The target is an RlpA-like protein double-psi beta-barrel domain-containing protein from Bradymonadales.

Target sequence: MTLAKLVVMAAMYSHYQTAEPIEIPSLDLPPVQEIGLASWYGDGSMHGSVTANGEAFNPQKFTCAHRGLAFDTVVLIVNKATRRRVWCRINDRGPYGMRLADGTWAATTTLEPGAHWRGIIDMSIATANELGTIDRGLANVELRYWSKGSTPVNVAAIERKYH

Starting binder sequence: MSEEEKIPKKYRKEFKELFRRLLNRESLNEHEYRILRRGVKRYPEYVEKFIKRMKKKGLDTEILFI

The predicted pose of the binder on its target:
């Protein structure tokens, strides 16, 4: 564990305790794994809701929904238009919704031949607010995360913080 | 278990009423559209039956996905 990696862990921890933006030192970021549309959820209709991993939905925590990532994975989201960044922990599933090859829309969980998912991640209110996307509803983003088996120690400490 | 049993009763009531209004060509506001878009994103197998009914009636379904 290098000193620089320890500094990144401390900076990320402080950020999530205060919910304020931080400058990440010039250190290795996780590689881009997905590019696509981010949406957000958790306005007033979610009272009493439970996320897919079984925890109570809290719109003020930095959490996200993803179709396939393991629960408790921490993802770095980069807004491509503004360069703003936010970490969130995966605790939910979705977003679903796809455009079919014939140009029409369907709400199913299985991708059909020639179809495309509309979005790649659905953000809590706190996550979307930090990314600056509340008013537009959608943003083009990069999702960055380390693959299983290549997770640095500092990311593991960050993931434990969000349990 | 049926798809209705997998969805909290509060959400079923909300989705049914809003879809009923939309299928009857009533106007919805932006907040009401956000509720329906949530259903598409979170409970797709439950709401797909309403999407199919909209398509059969010739209604534009794109608004629920954008």

All structures and effects described here are computer predictions, and no binding has been measured.

## Candidate 1: K6R and K41R

Binder K6 has no lasting contact with the target. Binder K41 hydrogen-bonds to target S39 and the backbones of W40 and Y96, rests against P95, and forms a salt bridge with D122 close to the positively charged R118.

The pair is expected to help, and becomes the incumbent. R6 grazes target G48, while R41 keeps the lysine's bonds and no longer crowds R118. Relief of that repulsion may contribute, but neither change is isolated.

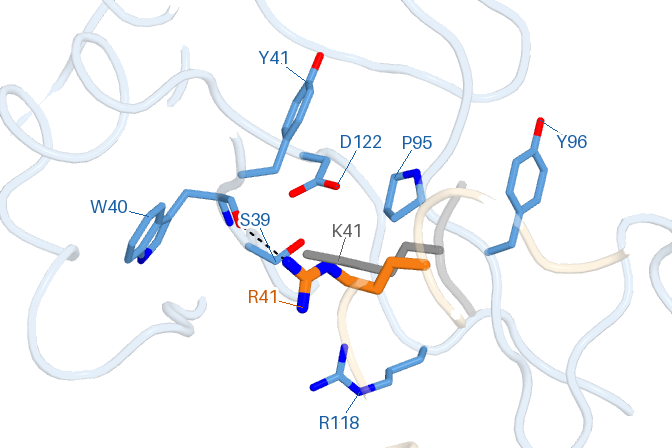
K41R near target S39, W40, P95, Y96, R118 and D122, with the old side chain gray, the new one orange and target residues blue. Throughout, dashed lines are the polar contacts of just the one model drawn; the discussion ignores those that don't recur across predictions.

## Candidate 2: P44T and E48I

In the binder's third helix, P44 lies against target Y96 and A107 to T109, and E48 hydrogen-bonds to the backbone of A107.

These changes are expected to hurt badly, leaving no reliable bound arrangement. Threonine lacks proline's rigid ring and isoleucine has no side-chain hydrogen bonding, so either could be responsible.

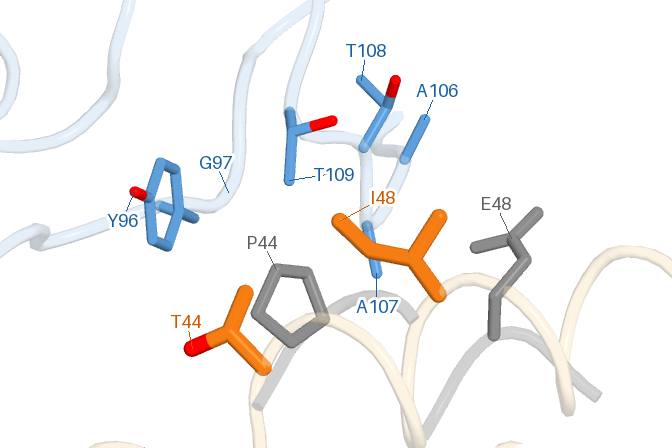
P44T and E48I, overlaid on the earlier design's pose, near target Y96, A107, T108 and T109.

## Candidate 3: F15A and F65M

Binder F15, in the first helix, touches target M46. Binder F65, near the C-terminus, covers target G97 and W105 to A107, and its backbone bonds to R118.

The combination is expected to hurt, and the binder's placement becomes uncertain. Both changes remove an aromatic ring, plausibly weakening hydrophobic packing.

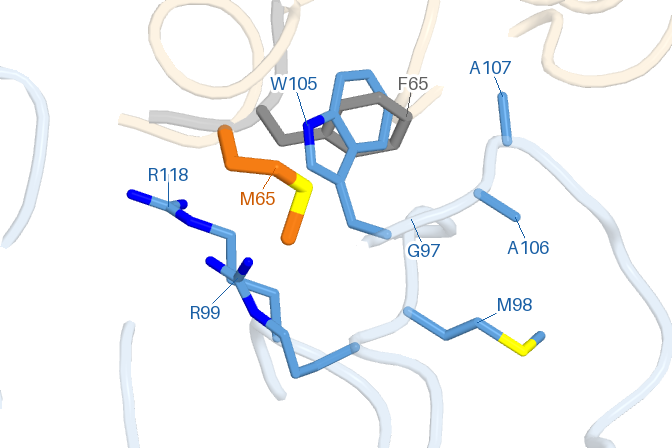
F65M near target G97, W105, A106, A107 and R118.

## Candidate 4: I7T

I7, in the binder's N-terminal loop, sits against target M46.

On its own, this change is expected to hurt severely, and no trustworthy complex emerges. The smaller, polar threonine may be a poor partner for methionine, or may alter how the loop settles.

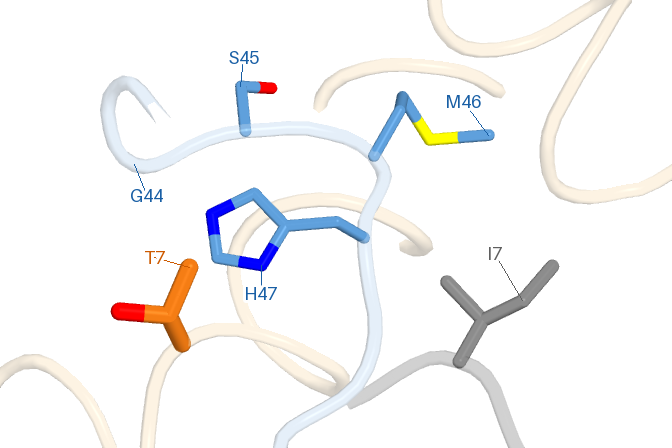
I7T, overlaid on the earlier design's pose, near target G44, S45, M46 and H47.

## Candidate 5: Y11L

Y11, in the binder's first helix, lies along target G44, S45 and M46 and hydrogen-bonds to the G44 backbone.

Leucine is expected to help, and joins R6 and R41 in the incumbent. It only brushes target S45 and M46, while binder I7 and F15 lose contact with M46 and binder E14 loses its bond to S45. However, binder R6 now meets target V50 and A52 and forms a salt bridge with D92. Removing the bulky ring probably lets the N-terminal loop settle there, outweighing the losses.

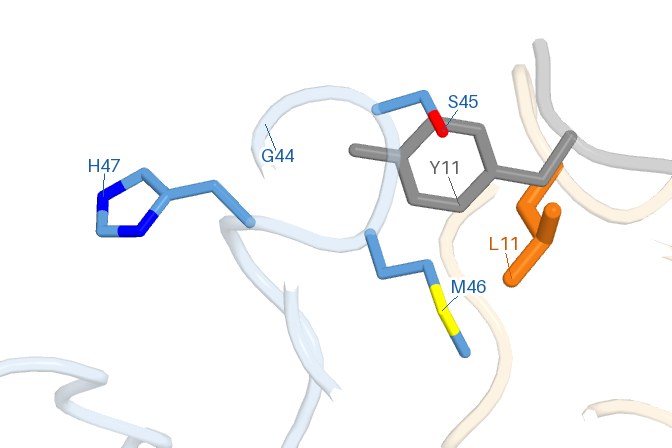
Y11L near target G44, S45, M46 and H47.

## Candidate 6: M1V and R6L

Binder M1 touches target V50, and binder R6 spans target V50 and A52 while pairing with D92.

Together the changes are expected to hurt greatly. Neither new residue stays in contact with the target. Leucine cannot replace the salt bridge and valine has less reach than methionine, so both may loosen the N-terminus.

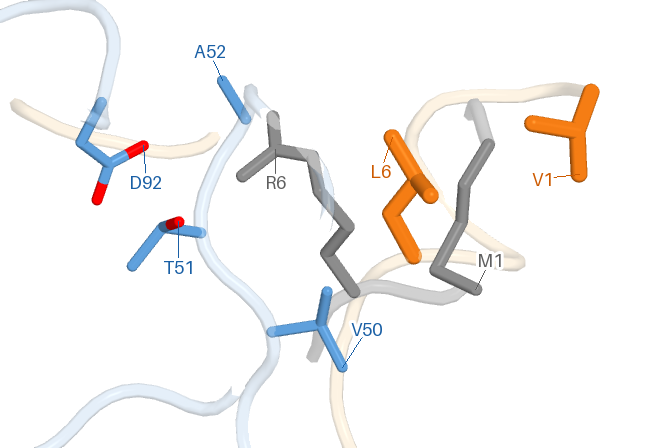
R6L and M1V near target V50, T51, A52 and D92.

## Candidate 7: R42L and P44V

R42, ending the binder's second helix, rests on target Y41 and hydrogen-bonds to the R93 backbone. Binder P44 meets target Y96, A107 and T109.

This candidate is expected to hurt substantially and has no dependable docking position. Losing either arginine's hydrogen-bond donors or proline's compact shape could account for that.

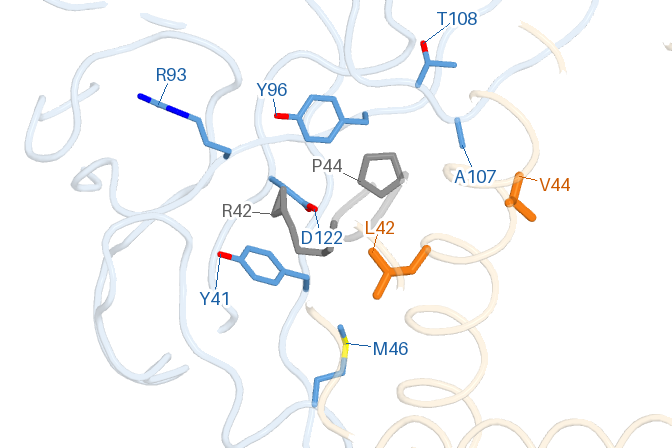
R42L and P44V, overlaid on the earlier design's pose, near target Y41, R93, Y96, A107 and D122.

## Candidate 8: E48L

In the incumbent, binder E48 leans against target A107.

The single change is expected to hurt badly, with the binding mode left unresolved. So modest a contact does not explain the drop. With candidate 2, it suggests that branched hydrophobic side chains suit this position poorly.

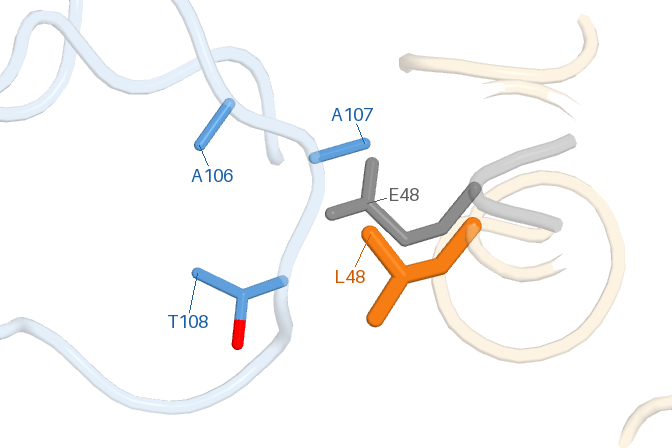
E48L near target A106, A107 and T108.

## Candidate 9: V40T and R42I

V40, in the binder's second helix, skims target Y96, G97 and A107. Binder R42 contacts target Y41 and the R93 backbone.

The pair is expected to hurt heavily, and the complex is poorly defined. As in candidate 7, position 42 loses its charge and side-chain donors, although the hydroxyl introduced at 40 could also be costly.

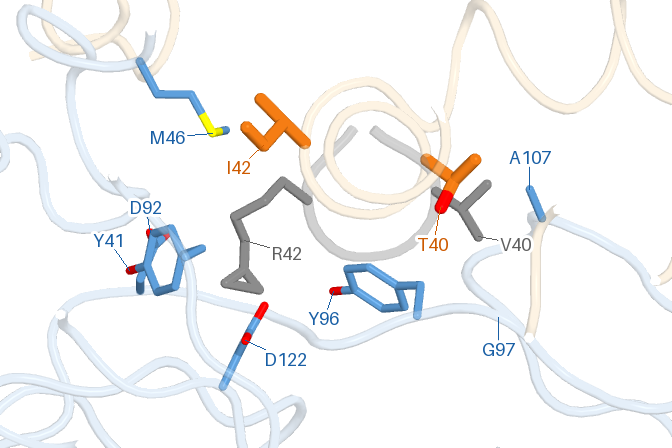
R42I and V40T, overlaid on the earlier design's pose, near target Y41, D92, Y96, A107 and D122.

## Candidate 10: P8L

P8, in the binder's N-terminal loop, fits against target G48 and S49.

Leucine is expected to hurt considerably, and no convincing bound structure results. Proline probably both suits these small target residues and stiffens the loop that presents binder R6.

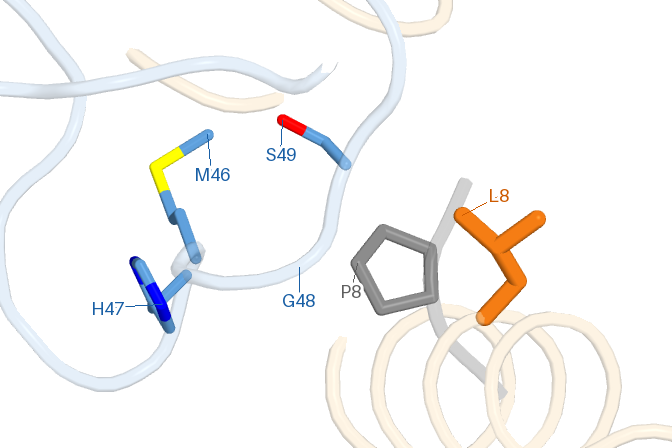
P8L, overlaid on the earlier design's pose, near target M46, H47, G48 and S49.

## Candidate 11: R41Y

Binder R41 hydrogen-bonds to target S39 and the W40 backbone, lies against P95 and pairs with D122. Its own backbone bonds to that of target Y96.

Tyrosine is expected to hurt sharply, leaving the binder without a clear placement. A neutral, rigid ring cannot form the salt bridge and is unlikely to reach the same hydrogen-bond partners.

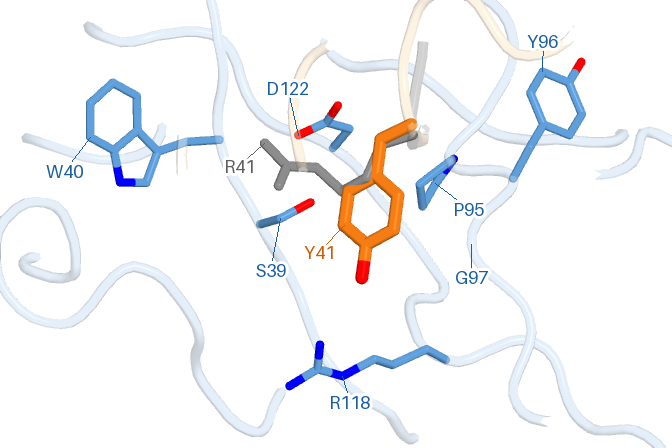
R41Y near target S39, W40, P95, Y96, R118 and D122.

## Candidate 12: E48D and F65W

Binder E48 touches target A107, and binder F65 covers target G97 and W105 to A107.

Although conservative, these changes are expected to hurt severely, and the docking becomes unreliable. Aspartate may be too short or tryptophan too large, so preserving charge and aromatic character appears insufficient.

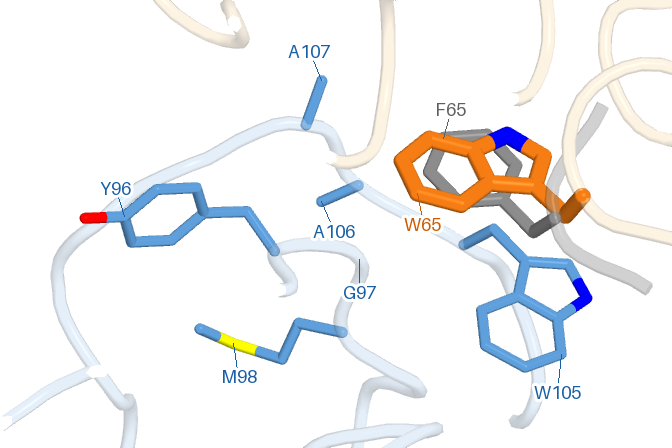
F65W near target Y96, G97, M98, W105, A106 and A107.

## Candidate 13: R41K and E48K

Binder R41 links target S39, W40 and D122, while binder E48 sits beside target A107.

The two lysines are expected to hurt greatly, with no settled arrangement of the chains. Lysine at 41 made similar bonds in the starting design, so suspicion falls more on the charge reversal at 48, though the effects are not separated.

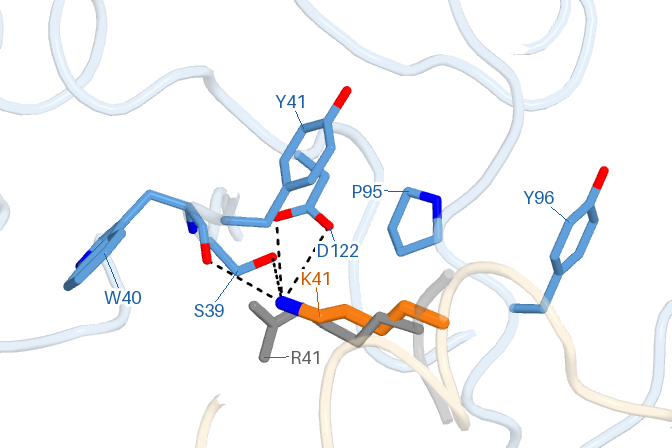
R41K near target S39, W40, Y41, P95, Y96 and D122.

## Candidate 14: R41N and E45D

Binder R41 bonds to target S39, W40 and D122. E45, in the binder's third helix, makes only glancing contact with target T109.

This pair is expected to hurt. D45 still grazes T109. N41 retains the contact with target P95 and the backbone bond to Y96 but loses S39, W40 and D122, probably because it is short and uncharged. Binder M1 and R6 also lose packing around target V50, and a new salt bridge from binder R34 to target D43 apparently does not compensate.

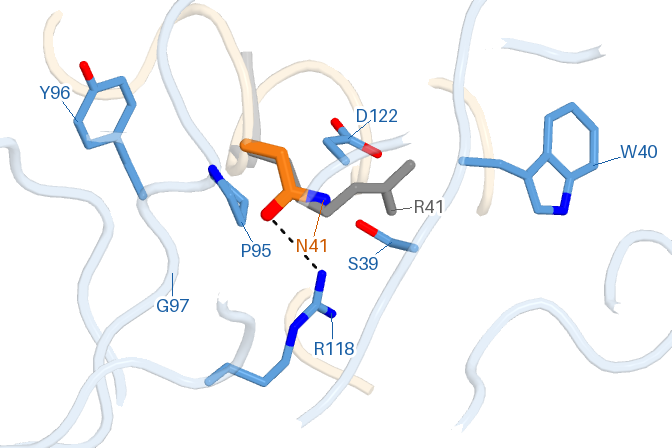
R41N near target S39, W40, P95, Y96 and D122.

## Candidate 15: R41F

The side chain of binder R41 runs past target P95 to polar partners at S39, W40 and D122.

Phenylalanine is expected to hurt badly, and yields no credible complex. Like tyrosine, it suggests that hydrophobic bulk cannot substitute for a long, positively charged hydrogen-bond donor here.

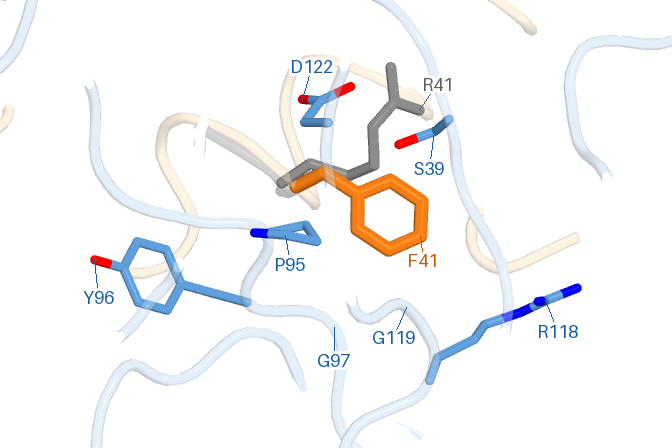
R41F near target S39, P95, Y96, R118 and D122.

## Candidate 16: V40Y and K55V

Binder V40 lightly contacts target Y96, G97 and A107. K55, in the binder's third helix, hydrogen-bonds to the backbone of target W105.

In combination the changes are expected to hurt substantially, and the binder's position is uncertain. Tyrosine may crowd a space that suits valine, while valine at 55 cannot make lysine's bond.

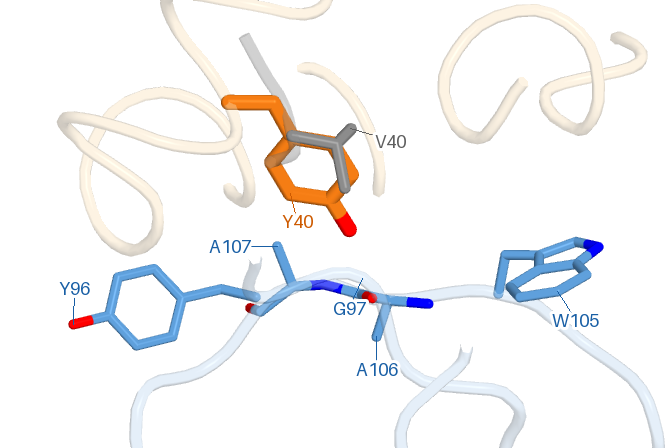
V40Y near target Y96, G97, W105, A106 and A107.

## Candidate 17: R38Q and E45A

R38, in the binder's second helix, lies on target W40 and Y41 and forms a salt bridge with D43. Binder E45 just reaches target T109.

These changes are expected to help greatly, and both pass into the incumbent. Q38 stays against target Y41 and hydrogen-bonds to D43, S45 and the G42 backbone, while binder I35 gains contact with S45. A45 does not engage the target. Glutamine's amide, which both donates and accepts hydrogen bonds, probably fits this polar stretch better than arginine, although alanine may contribute by favoring the helix.

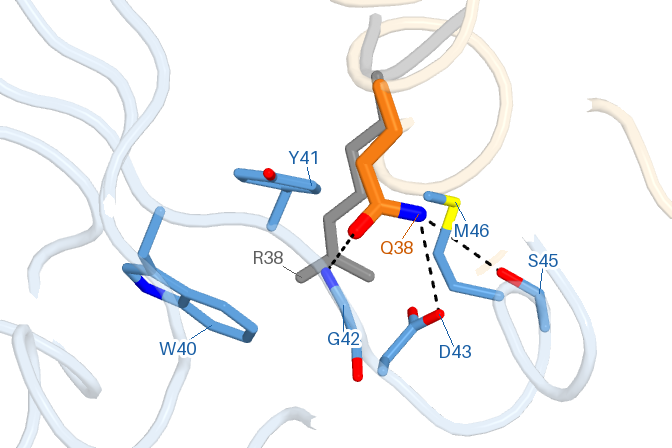
R38Q near target W40, Y41, G42, D43 and S45.

## Candidate 18: R6K and Q38R

Binder R6 bonds to the backbone of target V50, rests on V50 and A52, and pairs with D92. Binder Q38 contacts target Y41 and bonds to G42, D43 and S45.

Restoring both starting residues is expected to hurt severely. K6 drifts off the target, and R38 keeps only the Y41 contact. Also lost are binder M1's contact with target V50, binder I35's with target S45 and binder R42's salt bridge with target D122. Positive charge alone seems inadequate at 6, and the amide seems valuable at 38, but their shares are unknown.

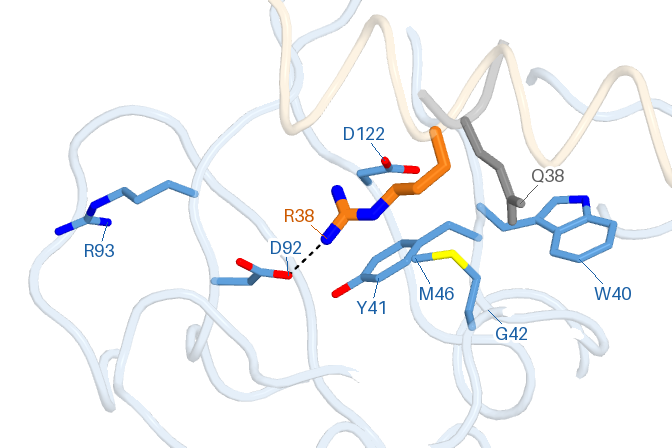
Q38R near target W40, Y41, G42, D92 and D122.

## Candidate 19: R42K and A45Q

Binder R42 rests on target Y41, bonds to the R93 backbone and forms salt bridges with D92 and D122. Binder A45 lies clear of the target.

The pair is expected to make little difference, and the incumbent stands. K42 keeps target Y41, R93 and D92 but loses D122, while Q45 brushes target T109. Unlike leucine and isoleucine, lysine preserves a long, positive donor at 42, which may be sufficient.

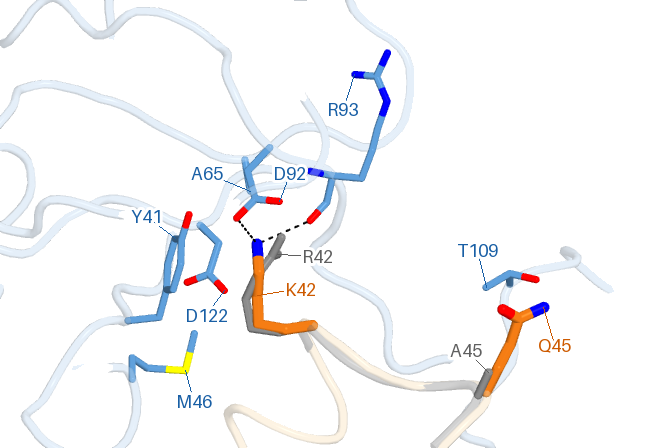
R42K and A45Q near target Y41, D92, R93, T109 and D122.

## The resulting design

The best design is candidate 17, carrying K6R, Y11L, R38Q, K41R and E45A. It is expected to be much better than the starting binder, and its interface is predicted with confidence.

Final binder sequence: MSEEERIPKKLRKEFKELFRRLLNRESLNEHEYRILRQGVRRYPAYVEKFIKRMKKKGLDTEILFI

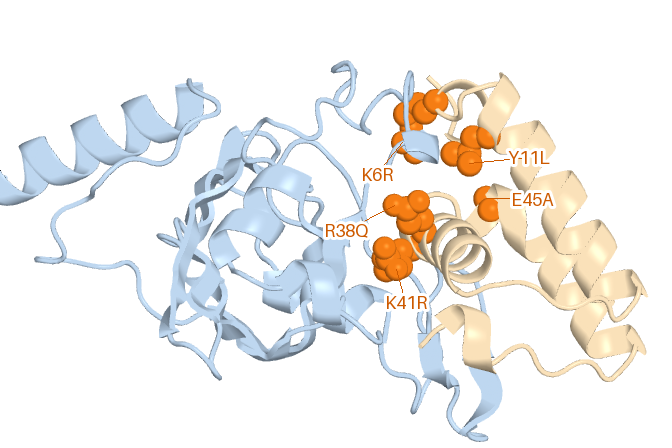
The final complex, with the target pale blue, the binder pale orange and side chains that differ from the start as orange spheres.

The predictions favor a polar center on the binder's second helix: glutamine at 38 for target G42, D43 and S45, arginine at 41 for target S39, W40 and D122, and arginine or lysine at 42 for target D92 and R93. At the binder's N-terminus, they favor arginine at 6 for target V50 and D92, proline at 8 against target G48 and S49, isoleucine over threonine at 7, and leucine over tyrosine at 11.

Along target Y96, G97 and W105 to T109, they favor retaining binder V40, P44, E48, K55 and F65, though only E48 was changed alone. Binder position 45 appears tolerant, accepting alanine or glutamine. The clearest things to avoid are aromatic rings at binder position 41 and leucine at 8 or 48. Paired changes also argue against hydrophobic residues at 6 or 42. Overall, the predictions favor side chains whose length and hydrogen bonding match the target's loops and acidic residues over added hydrophobic bulk.